# Nanobody substitutions against a rhodanese domain-containing protein

The surface the nanobody covers is a helical stretch of a rhodanese domain-containing protein from Eubacteriales, where aspartates lie among small and hydrophobic residues. All structures and outcomes here come from prediction, and none was measured in a lab.

Target sequence: MREEKLLNYLKTSCHGRENRKSGRELARTLGIHVKDLQKLVKRLRKKKKPIASDQYGYYYAATAAELCDSMDFLQGMADGLMEDIRNMRGSLNSYREKEGEQNG

Starting nanobody: QVQLVESGGGLVQPGGSLRLSCAASGFPISSYRMSWVRQAPGEGFEWVSSISRYGVVVDGDSAKGRFTTSRDDAKNTLYLQMSNLQPEDTGVYYCATAKYLGGGYEYDSWGQGTQVTVSS

Predicted complex (target, then binder):
Amino acid sequence: MREEKLLNYLKTSCHGRENRKSGRELARTLGIHVKDLQKLVKRLRKKKKPIASDQYGYYYAATAAELCDSMDFLQGMADGLMEDIRNMRGSLNSYREKEGEQNG
Amino acid sequence: QVQLVESGGGLVQPGGSLRLSCAASGFPISSYRMSWVRQAPGEGFEWVSSISRYGVVVDGDSAKGRFTTSRDDAKNTLYLQMSNLQPEDTGVYYCATAKYLGGGYEYDSWGQGTQVTVSS
């Protein structure tokens, strides 16, 4: 129900990048919390709905190019997280040296 | 180390054709959004076209109907096939990796550029 409401609203009022709406505005419009909105978007994407997003909001992608841009944006966030993990992994050496690699 | 090297530029008469190449090393070209950008003498940079990592091509106004962007993943090379060239197309052509940031594109790695001159 909420998921279908979000999908219909995006298709009708947020069609295309120029009509993107912030998560705060969408959540207000649907009467839900922003975290619930994020969960609904995730479920719609699992169902292969072309729900695009960037730092300014969400929209229903009007073209393959718009969807690819949104995927690029999400990939940039994922790349940043992977870099953080790699940097954190480098810190493990100080613990291994102090603990003498007791697990190994 | 990431490196992009453009080639294929030169002097051509109006109405002529050129094929630009951008050879990438240090990364798989299919893992990044790639763009062609040009700079005319005394002008700023103008976006020409892009190809997403998923193979979707978007052309700028200057490229529509005349230029074709493609990618050969096996050769790790980006191409720009230009046809019906006009003096206004004169400039240095660069390839770059690009990121979409919601408000626009940001270019990370650049090649040295290749000169295209369209003149009688």

Residues are numbered sequentially along each chain, not by an antibody scheme. Every substitution is in the nanobody, and each mutant is built from and compared with the reference, the best design so far. The first reference is the starting nanobody, which the calculation cannot place reliably on the target.

## 1. S52→Y

With S52→Y in CDR2, predicted binding is stronger. The nanobody now has a defined position: Y52 lies against target A65, C68 and D69 and hydrogen-bonds to D69. Tyrosine probably suits this spot because its ring covers small side chains while its hydroxyl can pair with a carboxylate. This mutant becomes the reference.

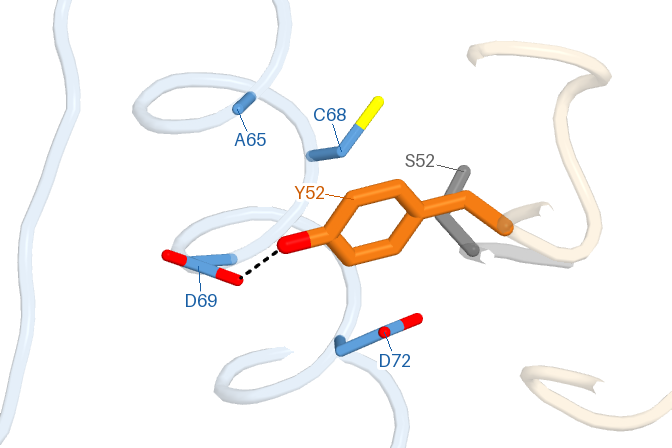
S52→Y beside target A65, C68, D69 and D72, with the old side chain gray, the new one orange and target residues blue. Dashes in these pictures mark polar contacts in a single prediction; the text counts only contacts that most of the models share.

## 2. Y52→K + Y105→R

Y52→K + Y105→R ranks far lower. It removes both the CDR2 tyrosine and CDR3's Y105, which hydrogen-bonds to target D69 and D72 and rests against D72. No reliable placement remains. Positive charges might seem suited to aspartates, but together these flexible side chains apparently cannot replace the rings. The reference is unchanged.

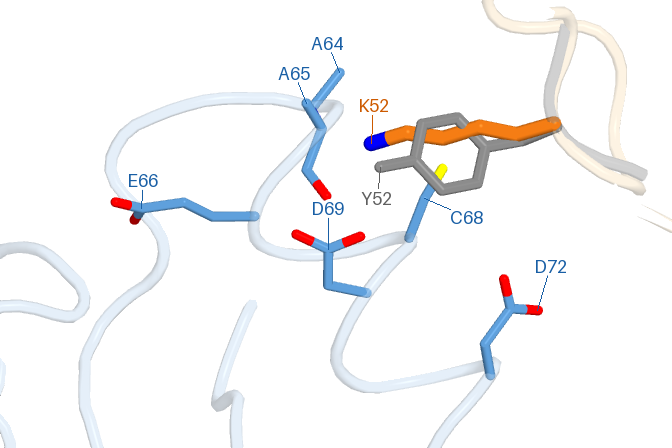
Y52→K laid onto the reference pose, near target A65, C68, D69 and D72.

## 3. Y100→K + Y105→R

The CDR3 pair Y100→K + Y105→R is strongly disfavored by the calculation and is dropped. Y100's contact with target F73 goes, along with Y105's hydrogen bonds, and the binding mode becomes uncertain. Y105→R is common to this mutant and the previous one, but neither isolates its effect.

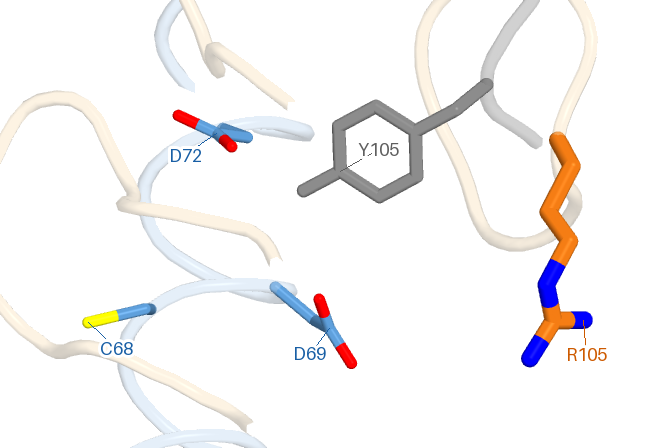
Y105→R laid onto the reference pose, near target C68, D69 and D72.

## 4. Y54→G + V56→S

Predicted affinity falls sharply with Y54→G + V56→S in CDR2. In the reference, Y54 covers target C68, M71 and D72 and hydrogen-bonds to D72, while V56 sits against target A64 and C68. Shrinking both probably strips away too much nonpolar surface, and the mutant has no dependable pose. Neither substitution is kept.

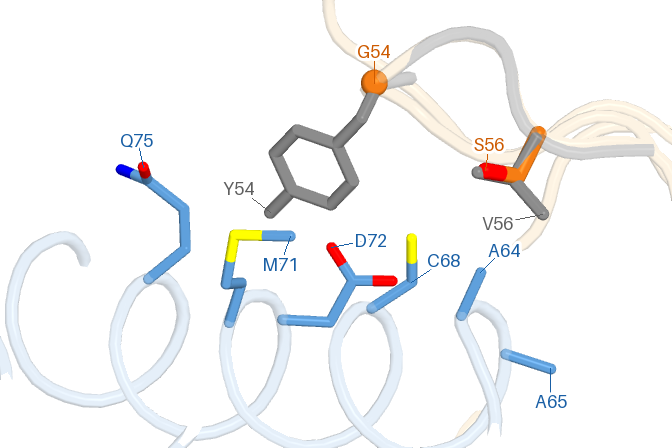
Y54→G + V56→S laid onto the reference pose, near target A64, C68, M71 and D72.

## 5. Y52→Q + Y100→R + G103→S

Y52→Q + Y100→R + G103→S ranks much lower and is set aside. The model no longer settles on an interface. G103 in CDR3 only grazes target Q55, so losing the rings of Y52 and Y100 is the likelier cause, although the three effects cannot be separated.

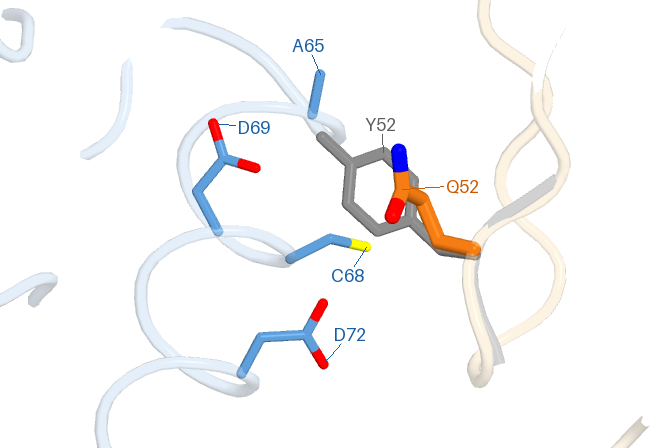
Y52→Q laid onto the reference pose, near target A65, C68, D69 and D72.

## 6. Y54→W

Y54→W is predicted to be helpful. The tryptophan meets the same target residues as the tyrosine, C68, M71 and D72, but lacks its hydrogen bond to D72. The broader ring plausibly covers the sulfur-containing side chains well enough to outweigh that loss. W54 enters the reference.

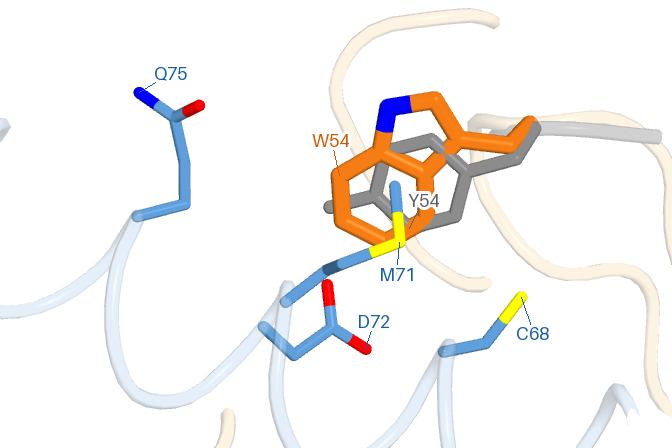
Y54→W beside target C68, M71, D72 and Q75.

## 7. G102→N

G102→N in CDR3 is predicted to be harmless, ranking about level with the reference. Glycine and asparagine both merely brush target Q55, so the added amide seems to find nothing useful to do. G102 stays.

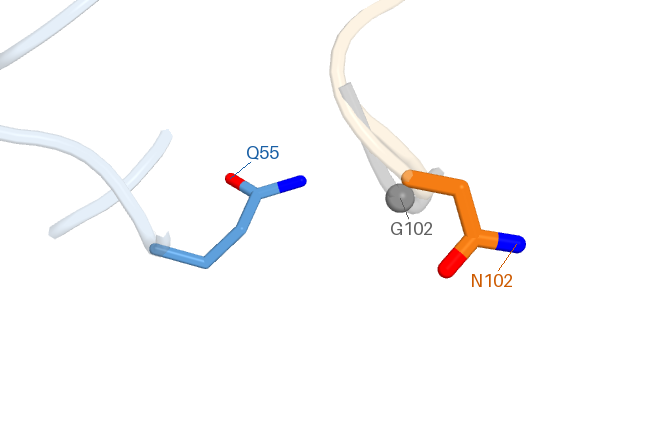
G102→N near target Q55.

## 8. R53→N

Predicted binding is much weaker with R53→N in CDR2. The arginine forms a salt bridge with target D72 and lies along target Q75, whereas the mutant cannot be placed with confidence. Shorter and neutral, asparagine presumably supplies neither the reach nor the charge. R53 is retained.

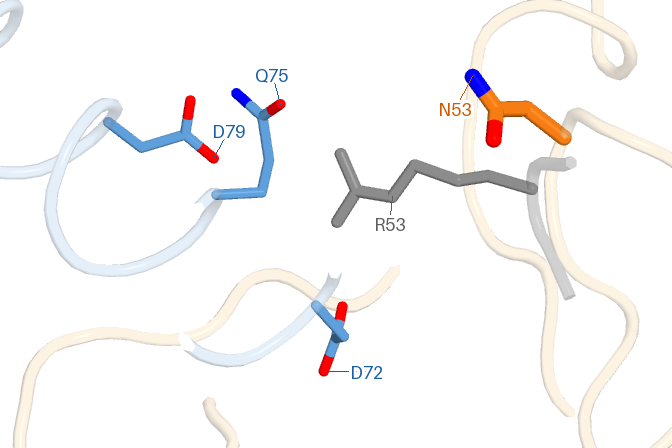
R53→N near target D72, Q75 and D79.

## 9. S31→T + R33→G

Predicted affinity rises with S31→T + R33→G in CDR1. Position 31 has no consistent target contact before or after, and glycine gives up R33's faint contact with target D69 and D72.

The larger changes occur elsewhere. W54 trades its packing against target D72 for a hydrogen bond to it and reaches target Q75. Y100 leaves target F73 and hydrogen-bonds to target R17, while Y105 loses its bond to target D69. Removing a bulky arginine may let the loops resettle, but neither substitution is tested alone. Both are carried forward.

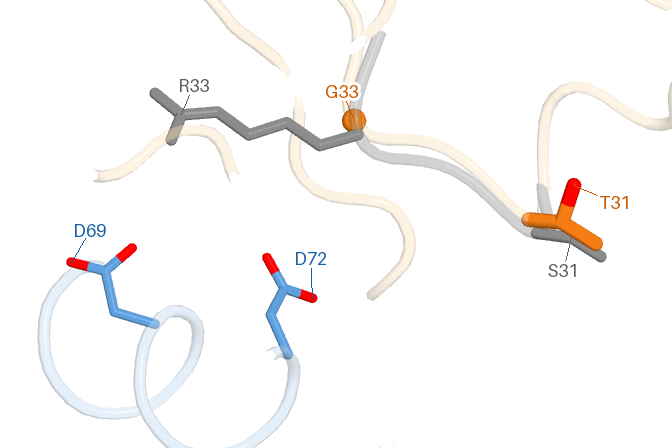
S31→T + R33→G, with target D69 and D72.

## 10. Y52→S

The reversion Y52→S is predicted to be very harmful. Without the ring over target A65, C68 and D69 and the hydrogen bond to D69, the placement is again uncertain. Serine also has a hydroxyl, but is probably too short to span this patch. The reference keeps Y52.

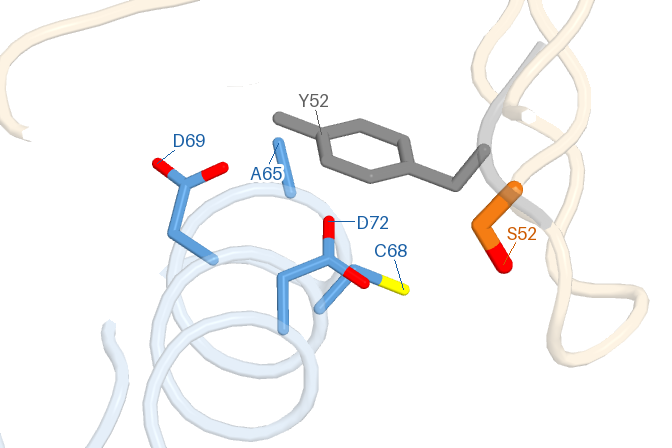
Y52→S beside target A65, C68, D69 and D72.

## 11. Y52→S + W54→Y + L101→I

Y52→S + W54→Y + L101→I ranks far below the reference and is discarded. No clear binding mode survives. Y52→S alone is enough for such a drop, so little can be learned about returning to Y54 or altering CDR3's L101, which makes only glancing contact with target D72.

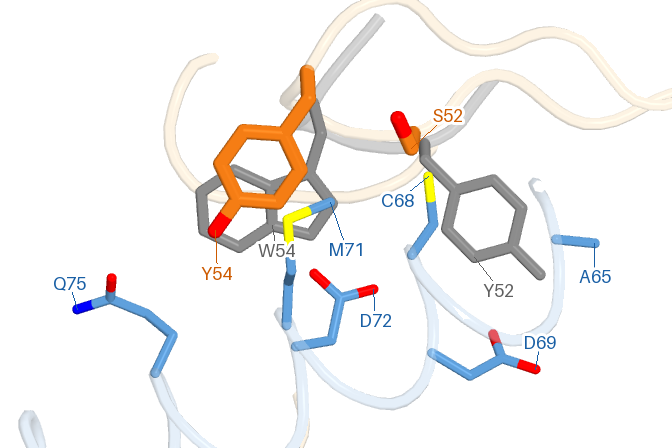
Y52→S and W54→Y beside target A65, C68, D69, M71, D72 and Q75.

## 12. W54→F

The calculation strongly disfavors W54→F. Tryptophan covers target C68, M71 and Q75 and hydrogen-bonds to target D72, while phenylalanine yields no trustworthy pose. Being aromatic is apparently not enough. Phenylalanine is smaller than tryptophan and lacks the hydrogen-bond donor that both tryptophan and tyrosine offer. W54 remains.

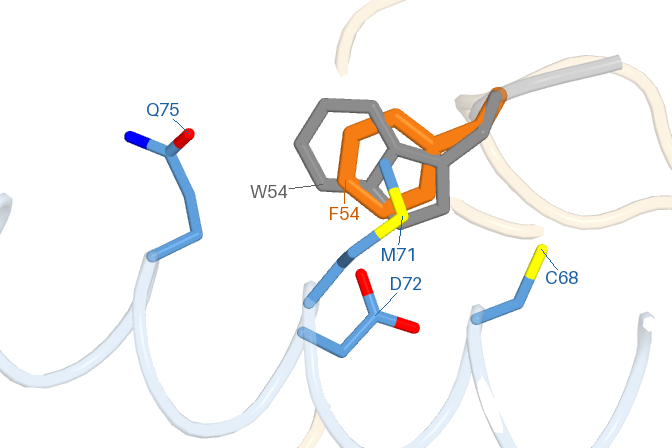
W54→F beside target C68, M71, D72 and Q75.

## 13. R53→T

With R53→T, predicted affinity falls steeply, and the reference stands. The mutant has no settled position on the target. In this reference R53 contacts only target Q75, so the earlier salt bridge cannot explain the loss. Arginine's length, or its charge near an acidic helix, may be what both threonine and asparagine lack.

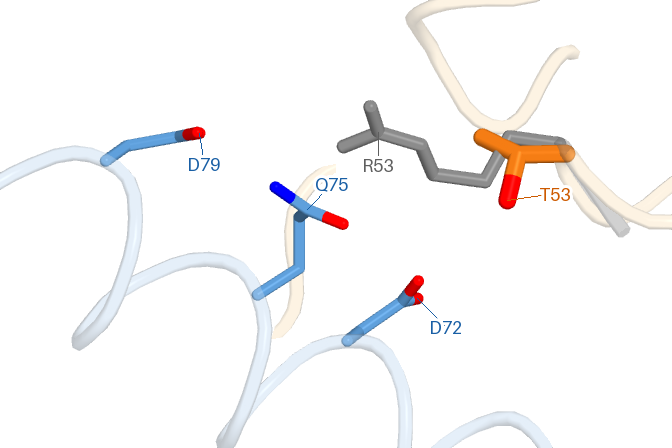
R53→T laid onto the reference pose, near target D72, Q75 and D79.

## 14. W54→E

W54→E makes predicted binding far weaker and is not adopted. Glutamate removes the broad ring from target C68, M71 and Q75 and would put a negative charge near target D72. Lost coverage and repulsion could both explain why no convincing pose emerges.

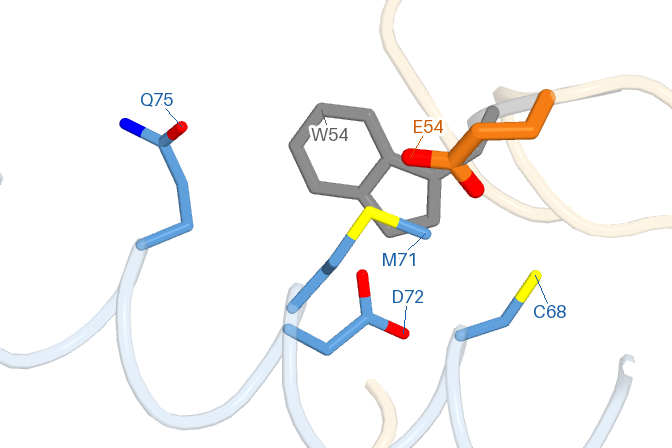
W54→E beside target C68, M71, D72 and Q75.

## 15. V57→T + G103→N + Y105→E

V57→T + G103→N + Y105→E ranks higher. Neither position 57 in CDR2 nor position 105 in CDR3 holds a stable target contact before or after. N103 gains only light contact with target D69, D72 and F73.

Meanwhile, Y100 leaves target R17 and D69 to lie against target Q75 and G76 and hydrogen-bond to target D79. This better seating along the helix may explain the gain, though no single substitution can be credited. All three join the reference.

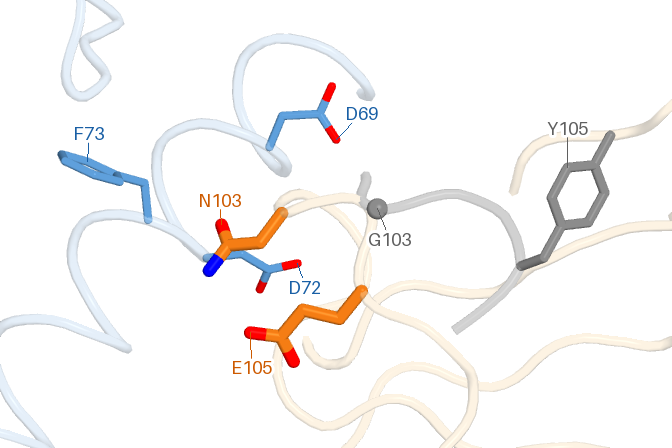
G103→N and Y105→E near target D69, D72 and F73, with the old binder laid onto the new pose.

## 16. Y52→L

Y52→L is heavily disfavored by the calculation. Leucine is hydrophobic, but it has neither a flat ring to lay over target A65 and C68 nor a hydroxyl for target D69. Either lack could account for the unresolved placement. Y52 is kept.

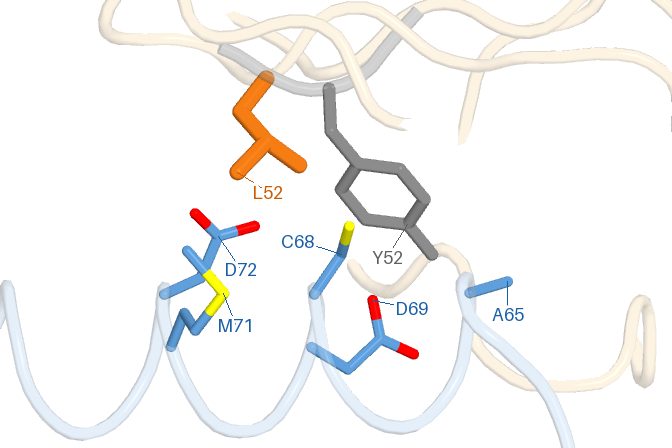
Y52→L beside target A65, C68, D69, M71 and D72.

## The resulting design

The best design overall is mutant 15, which carries S31→T + R33→G + S52→Y + Y54→W + V57→T + G103→N + Y105→E. It ranks far above the start, and its interface is predicted with confidence.

Final nanobody: QVQLVESGGGLVQPGGSLRLSCAASGFPISTYGMSWVRQAPGEGFEWVSSIYRWGVTVDGDSAKGRFTTSRDDAKNTLYLQMSNLQPEDTGVYYCATAKYLGNGEEYDSWGQGTQVTVSS

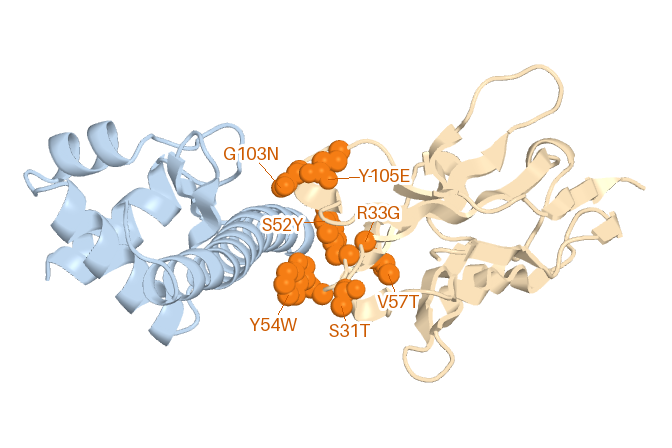
The whole final complex, with the target pale blue, the binder pale orange and side chains that differ from the start as orange spheres.

## What this target wants from a binder

The predictions favor a CDR2 with large aromatic side chains that can also donate hydrogen bonds. Y52 covers target A65, C68 and D69 and bonds to D69, while W54 covers target C68, M71 and Q75 and bonds to D72. Between them, position 53 favors a long, positive arginine against target Q75. V56 adds nonpolar contact with target A64 and C68, although it is never varied alone.

CDR3 extends the interface along the helix. Y100 lies over target Q75, G76 and D79 and hydrogen-bonds to D79, and the backbones of L101 and G102 hydrogen-bond to target D72. The preference for tyrosine at position 100 is less certain, because it is replaced only alongside other substitutions.

The calculation argues against serine or leucine at position 52, asparagine or threonine at 53, and phenylalanine or glutamate at 54. It also disfavors every combination tried that swaps interface tyrosines for lysine or arginine. Acidic as this helix is, the predictions favor rings that cover it and bond to its aspartates over added positive charge.